Designing a nanobody against a RelE/ParE family toxin

The target is a RelE/ParE family toxin from a type II toxin-antitoxin system of Myroides.

Target sequence: MNYTKNMTYNIVILPSAIHDLDAIFEYYFLISKRILNSFKKEFDKTLKVLKSNPFFQIRYNDIRAISIKKFPYVIFFRVDPYKQMIHIVAVFNTSQNSDKYPV

Starting nanobody, numbered sequentially rather than by an antibody scheme: QVQLVESGGGLVQAGGSLRLSCTASGRTANSFRTAWFRQAPGKEREFLATVFRLTNFAYYMDSVKGRFTISRDKGKNTVYLQMDSLKPEDTAVYYCTASDRRDRNIKYWGQGTQVTVSS

Structure prediction before any mutation:
Amino acid sequence: MNYTKNMTYNIVILPSAIHDLDAIFEYYFLISKRILNSFKKEFDKTLKVLKSNPFFQIRYNDIRAISIKKFPYVIFFRVDPYKQMIHIVAVFNTSQNSDKYPV
Amino acid sequence: QVQLVESGGGLVQAGGSLRLSCTASGRTANSFRTAWFRQAPGKEREFLATVFRLTNFAYYMDSVKGRFTISRDKGKNTVYLQMDSLKPEDTAVYYCTASDRRDRNIKYWGQGTQVTVSS
Repeated sequence: MNYTKNMTYNIVILPSAIHDLDAIFEYYFLISKRILNSFKKEFDKTLKVLKSNPFFQIRYNDIRAISIKKFPYVIFFRVDPYKQMIHIVAVFNTSQNSDKYPV
Repeated sequence: QVQLVESGGGLVQAGGSLRLSCTASGRTANSFRTAWFRQAPGKEREFLATVFRLTNFAYYMDSVKGRFTISRDKGKNTVYLQMDSLKPEDTAVYYCTASDRRDRNIKYWGQGTQVTVSS
């Protein structure tokens, strides 16, 4: 049975994640504008996946994670199913110390 | 310290355009990030767009991509948000922000400028 209406989540990128993105954008800009654009594209694709289905496995507390394809980064996020909201909390390199992970 | 003043808000009909300005005074070092947020009544403050000061590279949320354009005046401490094809759901208080690149929290917020889009 098809849904007659798709339940889509709204995304809010929190200041902490904007900080992470600025650092990543600057890093890839110094390497190649083409690689930076590829990262932006893969990041946007990942957000689009979350908008339609954000219920990835909880990693700890109420925080979930999804990997960005082609890049060594993971998006950490929370889901508020009552408000149909996704809060993007962090974007961390996969090699970062887990003690720095968001709470 | 840094002070931010937004201007250019107002009442506009759907399909119309507005240009917001964000003027920084005080320390305006190249290391500060500038971003635009908005907050509609009863909703959380949401990120819209950012521009890197050093590279003039911009990132936009999908909700505004293609309709909003962030830019800066190289000769002045002013960042602009050109808003085209405005919709009633764009009605909100719009804020510009500045942060040191090493701070995970936004340190400076403007007072905000009201944008109201009538149908």

All structures here are computed, and the binding outcomes estimated from them have not been checked by experiment.

What happens with the nanobody swaps Phe57→Val and Asn105→Thr? Phe57 in CDR2 rests against target Leu36 and Lys40, while Asn105 in CDR3 has no lasting contact.

Prediction: The variant is more likely to bind, by the model, and becomes the working design. Val57 meets target Phe29 and Leu36, and Thr105 grazes Pro15. A compact side chain may suit this hydrophobic patch, though neither swap is tested alone.

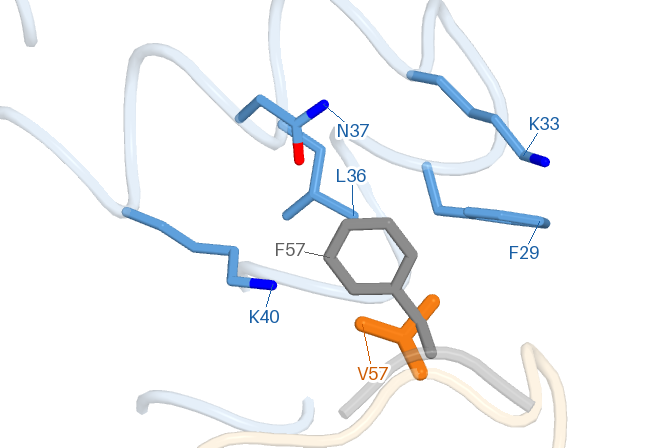
Phe57→Val, with the old side chain gray, the new one orange, and target residues including Phe29, Leu36 and Lys40 blue. These views use one predicted model apiece and draw its polar contacts as dashes; only those that persist from model to model count as bonds in the text.

How do Phe32→Tyr and Arg104→Pro fare? Phe32 in CDR1 has no steady partner. Arg104 in CDR3 lies against target Ser16 and His19, with a backbone hydrogen bond to Ser16 and a salt bridge to Asp20.

Prediction: Binding is far less likely, and the model cannot place the nanobody reliably. Proline lacks both a positive charge and a backbone NH, which may explain the result, although Tyr32 could contribute.

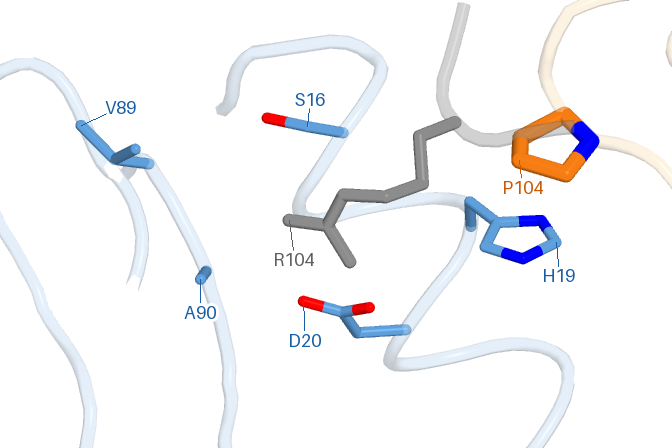
Arg104→Pro beside target Ser16, His19 and Asp20.

What does Ala58→Pro do in CDR2, where the alanine backbone hydrogen-bonds to target Lys40?

Prediction: The modelled likelihood of binding is about the same, and alanine stays. Pro58 only brushes Lys40, suggesting that this hydrogen bond is not essential.

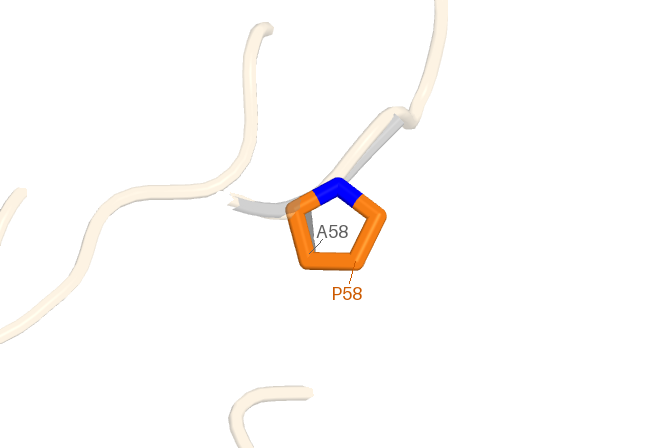
Ala58→Pro, with no target residue near enough to draw.

What follows from Phe52→Met, Leu54→Arg, Thr55→Val and Ile106→Tyr? In CDR2, Phe52 touches target Leu21, Asp22 and Phe25, Leu54 touches Glu26, and Thr55 touches Phe29. Ile106 in CDR3 sits on target Pro15.

Prediction: The model rates this variant less likely to bind. Met52 contacts target Phe25, Glu26 and Phe29, Arg54 skims Glu26, Val55 keeps Phe29, and Tyr106 adds Ile18. Nanobody Val57 loses target Leu36, so CDR2 may fit less well, but no single swap can be blamed.

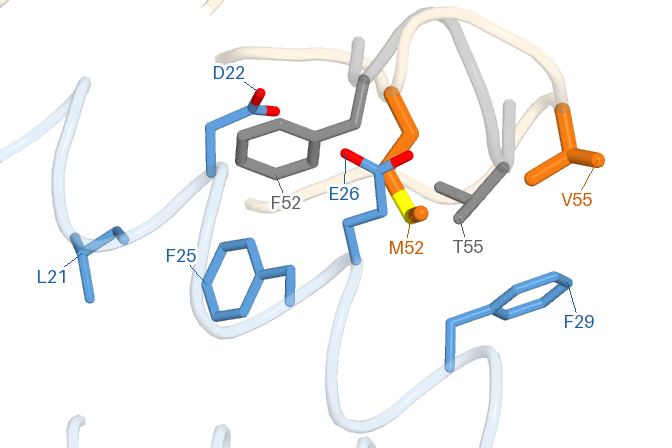
Phe52→Met and Thr55→Val near target Asp22, Phe25, Glu26 and Phe29.

What about Thr55→Val with Val57→Trp? Both existing residues touch target Phe29, and Val57 also reaches Leu36.

Prediction: This pair makes binding far less likely in the model. Trp57 lies against target Phe25 and Lys40, while Val55 scarcely reaches Phe29 and Leu36. In the framework, Glu44 loses target His87 and Phe47 loses target Ile13, suggesting that the bulky ring shifts the whole nanobody.

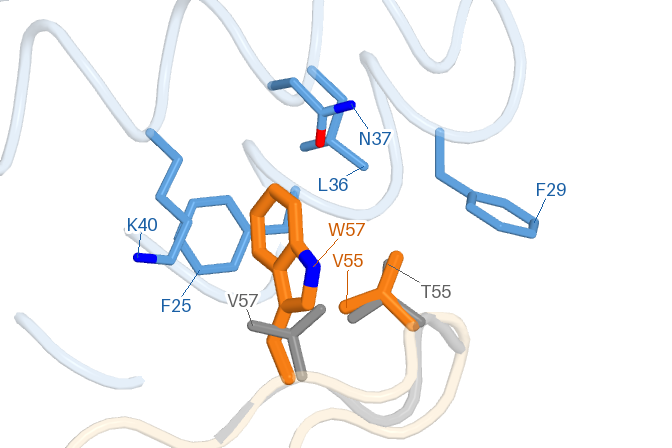
Val57→Trp and Thr55→Val near target Phe25, Phe29 and Lys40, with the old binder laid onto the new pose.

How does the design respond to Ala58→Glu and Arg104→Gln? Ala58 bonds through its backbone to target Lys40, and Arg104 engages target Ser16, His19 and Asp20.

Prediction: It is less likely to bind, by the model. Both backbone bonds survive, but neutral Gln104 lacks the salt bridge to Asp20. That loss may matter, despite new bridges from nanobody Asp62 and Arg101 to target Lys48 and Asp22, respectively.

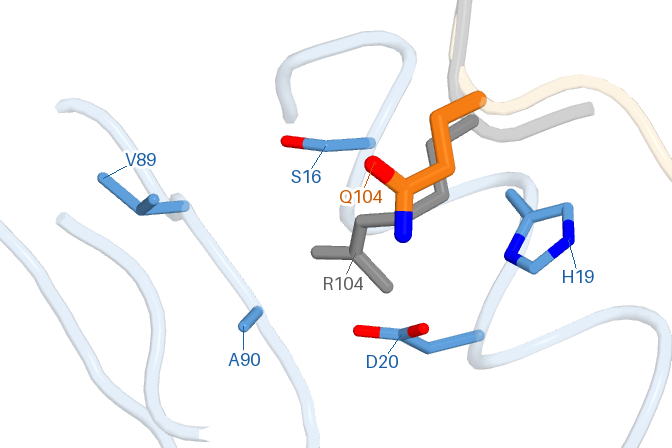
Arg104→Gln beside target Ser16, His19 and Asp20.

What comes of Phe32→Tyr, Phe52→Ile, Leu54→Arg and Ser99→Asn? Phe52 contacts target Leu21, Asp22 and Phe25, and Leu54 contacts Glu26. Neither Phe32 nor Ser99, in CDR3, has a steady partner.

Prediction: Binding becomes more likely in the model, and all four swaps enter the working design. Ile52 rests on target Asp22 and Glu26, while the other new residues make no lasting contact. Nanobody Thr50 gains a hydrogen bond to target Asp22, and Tyr59 regains contact with target Lys40. The smaller residue at 52 may let its neighbours settle, but its effect is not isolated.

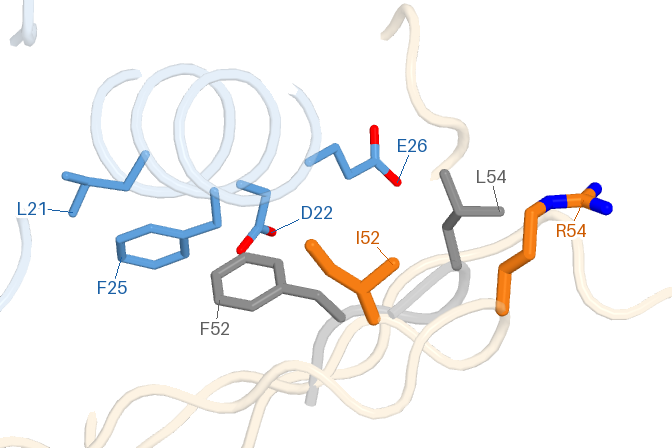
Phe52→Ile and Leu54→Arg near target Leu21, Asp22, Phe25 and Glu26.

What is the effect of Asp103→Trp and Ile106→Tyr in CDR3? Asp103 grazes target His19, and Ile106 rests on target Pro15.

Prediction: By the model, the variant is much less likely to bind. Trp103 still only grazes His19, Tyr106 adds target Ile18, and nanobody Arg54 gains a salt bridge to target Glu26. These contacts do not explain the drop.

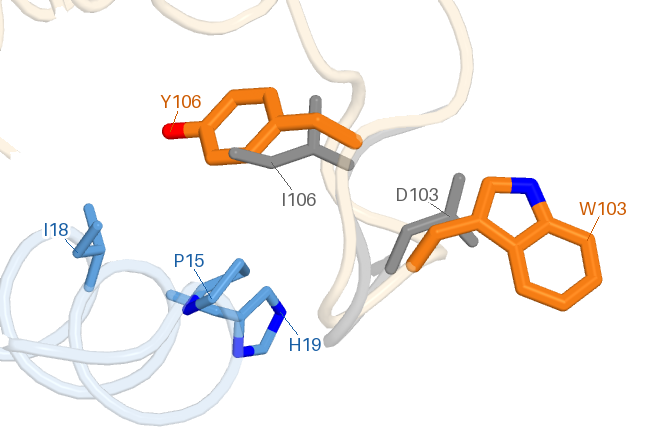
Ile106→Tyr and Asp103→Trp near target Pro15, Ile18 and His19.

How do Ile52→Leu, Tyr59→Ser, Arg101→Lys and Arg102→Tyr fare together? Ile52 touches target Asp22 and Glu26. Tyr59 in CDR2 nestles among target Phe25, Lys40, Phe43 and Asp44, hydrogen-bonding to the last. In CDR3, Arg101 makes a salt bridge to target Glu26 and a backbone bond to His19, which Arg102 brushes.

Prediction: The modelled chance of binding falls steeply, and no dependable arrangement emerges. Serine cannot fill the space of the tyrosine ring, a plausible cause among the four changes.

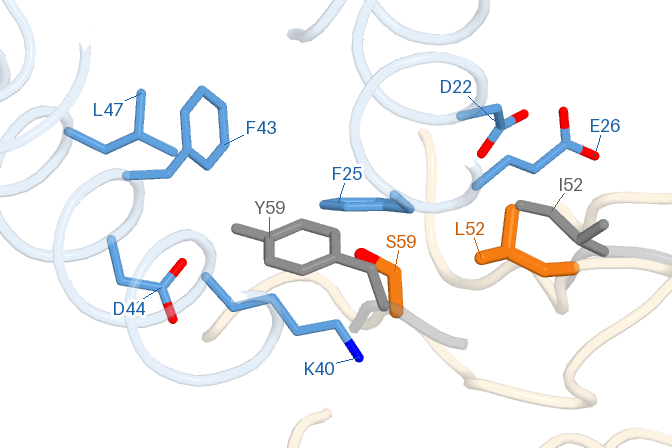
Tyr59→Ser and Ile52→Leu near target Asp22, Phe25, Phe43 and Asp44, with the variant laid onto the earlier pose.

What if Arg104→Phe is paired with Ile106→Phe? The existing residues cover target Pro15, Ser16, His19 and Asp20.

Prediction: The nanobody is far less likely to bind, and the model leaves its position uncertain. Phenylalanine cannot pair with Asp20, and the two rings may also crowd this stretch of helix.

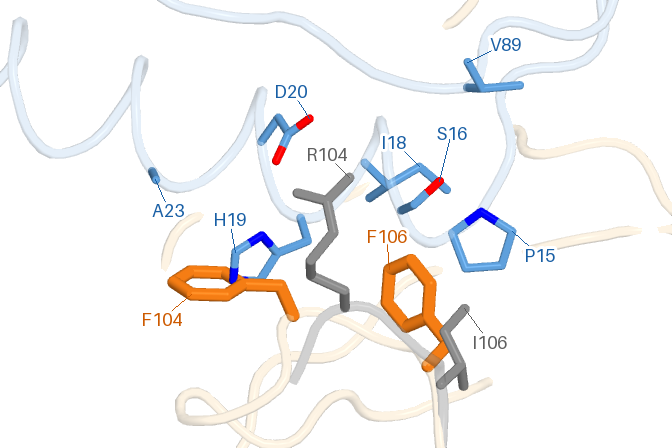
Arg104→Phe and Ile106→Phe near target Pro15, His19 and Asp20, with the variant laid onto the earlier pose.

What does Ala58→Thr do on its own? The alanine's contact is still its backbone bond to target Lys40.

Prediction: The model finds binding more likely, and Thr58 joins the working design. The same bond persists, so this contact does not explain the gain. A beta-branched side chain might steady the local backbone.

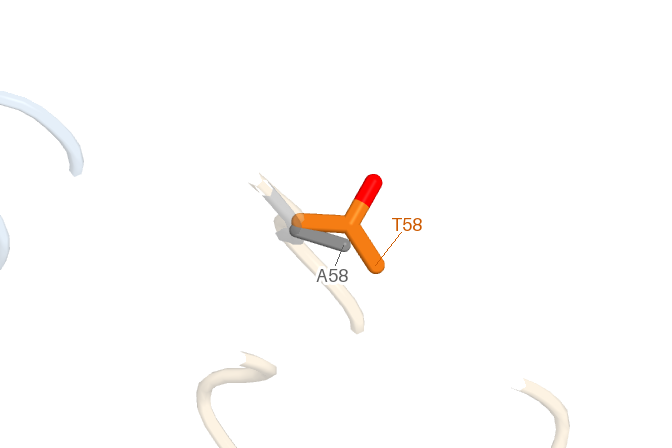
Ala58→Thr, with no target residue near enough to draw.

What happens with Tyr59→Met and Arg101→Thr? Tyr59 contacts target Phe25, Lys40, Phe43 and Asp44, while Arg101 engages target His19 and Glu26.

Prediction: Binding is much less likely, by the model. Met59 touches only target Leu21 and Phe25, and Thr101 keeps the backbone bond to His19 but lacks the salt bridge. Nanobody Tyr32, which by now hydrogen-bonds to Glu26 in the working design, also lets go. Losing polar links to both acidic residues probably contributes.

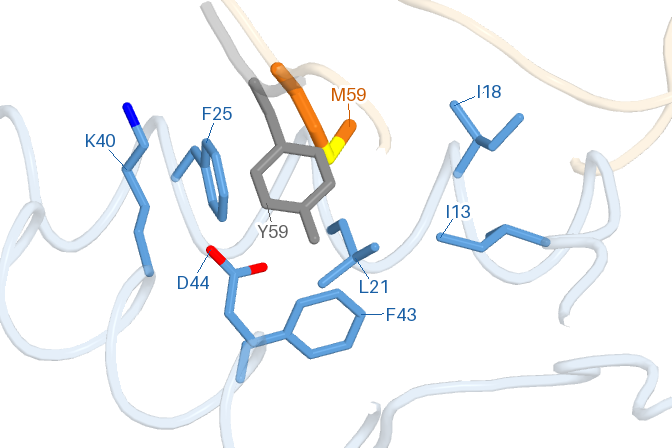
Tyr59→Met among target Leu21, Phe25, Lys40, Phe43 and Asp44.

Where do Tyr32→His, Ile52→Val, Thr58→Leu and Arg102→Tyr lead? In that order, the existing residues meet target Glu26, Asp22, Lys40 and, faintly, His19.

Prediction: The result is far less likely to bind in the model. His32 loses Glu26, whereas the other three keep their partners and Val52 adds Glu26. Nanobody Arg33 slips off target Ile18, and Glu44 off target Val12 and Met85. Histidine may be too short to replace tyrosine, though the cause could be shared.

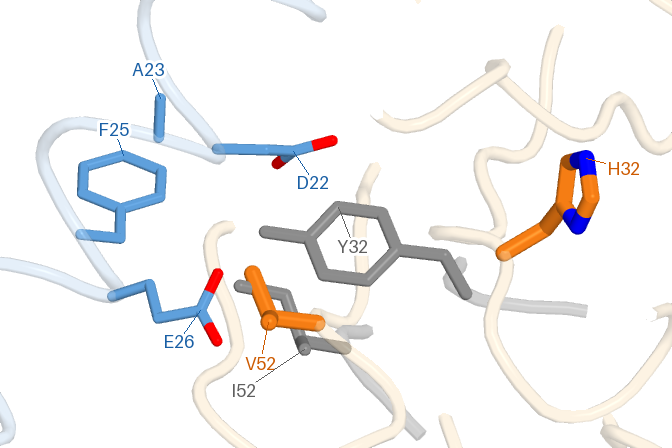
Ile52→Val and Tyr32→His near target Asp22, Phe25 and Glu26.

How about Val57→Trp with Arg102→Ser? Val57 now sits against target Phe25, Phe29 and Leu36, and Arg102 skims target His19.

Prediction: The model makes binding far less likely. Ser102 still skims His19, but Trp57 loses Phe29, and nanobody Tyr32 and Glu44 lose target Glu26 and Val12, respectively. Both Trp57 variants disturb distant contacts, suggesting that the ring is too large here.

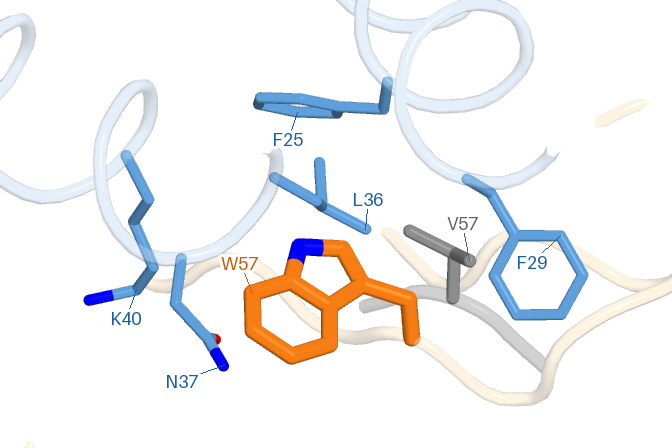
Val57→Trp beside target Phe25, Phe29 and Leu36.

What does Arg104→His do alone, at the position that contacts target Ser16, His19 and Asp20?

Prediction: This one swap leaves the nanobody much less likely to bind, by the model. His104 retains only His19. Shorter and mostly uncharged, histidine appears unable to supply arginine's links to Ser16 and Asp20.

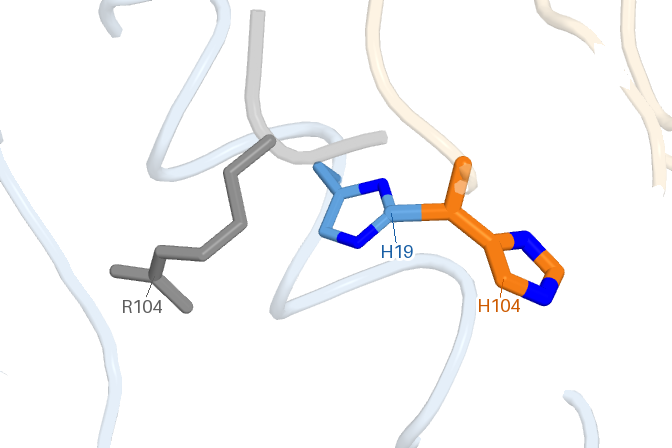
Arg104→His beside target His19, with the old binder laid onto the new pose.

How does Arg104→Tyr fare against the same three target residues?

Prediction: Binding is far less likely, with no trustworthy placement in the model. Tyrosine is long and can hydrogen-bond, so the result points to a need for arginine's charge or flexibility.

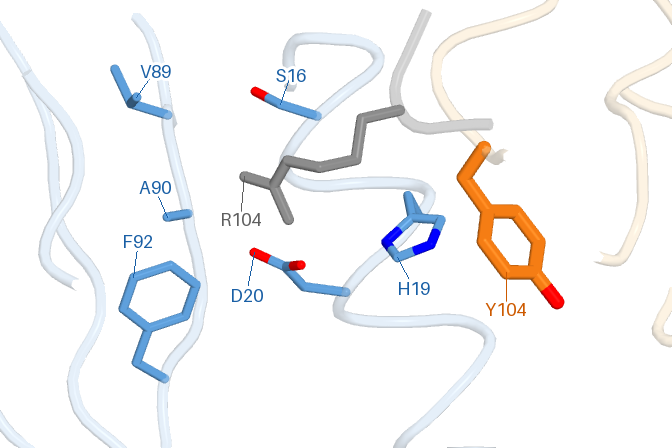
Arg104→Tyr near target Ser16, His19 and Asp20, with the variant laid onto the earlier pose.

What results from Thr58→Ser and Ile106→Val? Thr58 bonds through its backbone to target Lys40, and Ile106 touches target Pro15.

Prediction: The variant is about as likely to bind, by the model, and is not adopted. Both contacts persist, while nanobody Arg104 gains a hydrogen bond to target His19 and Val57 loses target Phe25. These conservative swaps probably preserve the chemistry that matters.

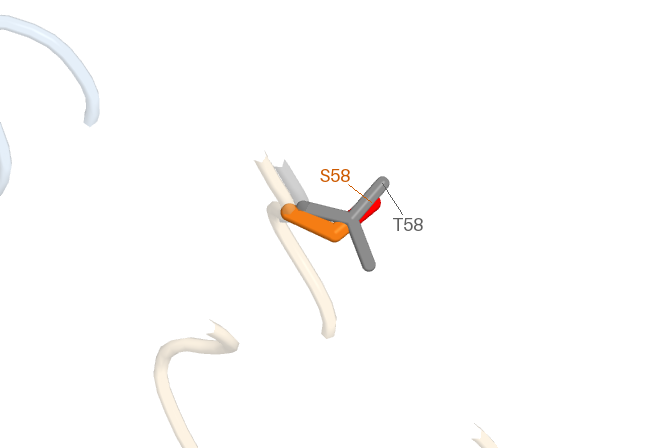
Thr58→Ser, with no target residue near enough to draw.

The best design overall carries Phe32→Tyr, Phe52→Ile, Leu54→Arg, Phe57→Val, Ala58→Thr, Ser99→Asn and Asn105→Thr. The model places it confidently and finds it far more likely to bind than the starting nanobody.

Final sequence: QVQLVESGGGLVQAGGSLRLSCTASGRTANSYRTAWFRQAPGKEREFLATVIRRTNVTYYMDSVKGRFTISRDKGKNTVYLQMDSLKPEDTAVYYCTANDRRDRTIKYWGQGTQVTVSS

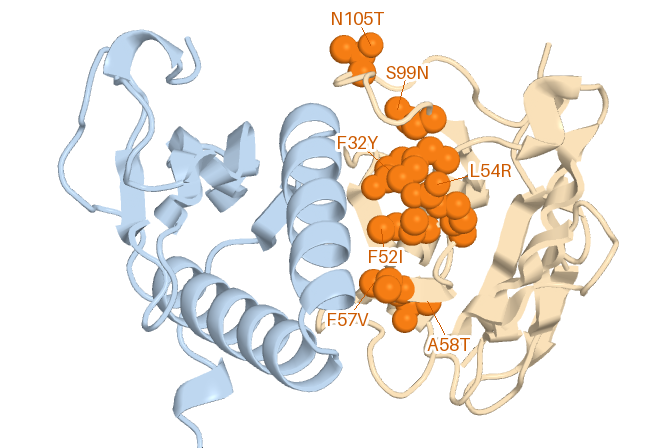
The final complex, with the target pale blue, the nanobody pale orange and the changed side chains as orange spheres.

The predictions favor a binder that complements the acidic residues on this target's helices. Nanobody Arg104 pairs with target Asp20, Arg33 with Asp22, Arg101 with Glu26 and Lys65 with Asp44, while Tyr32 and Tyr59 hydrogen-bond to Glu26 and Asp44, respectively. Arginine at 104 has the clearest support, since every variant replacing it does worse. Tyr59 and Arg101 are changed only together, and Arg33 and Lys65 never.

For packing, the predictions favor the Tyr59 ring against target Phe25 and Phe43, with compact side chains elsewhere on the nanobody: isoleucine at 52, valine at 57, threonine or perhaps serine at 58, and isoleucine or valine at 106. Framework Phe37, Phe47 and Met61, never varied, cover target Ile13 and Ile18. The predictions argue against stripping the arginine salt bridges, and against tryptophan at 57 or an aromatic ring at 106, although those rings are tried only alongside other swaps.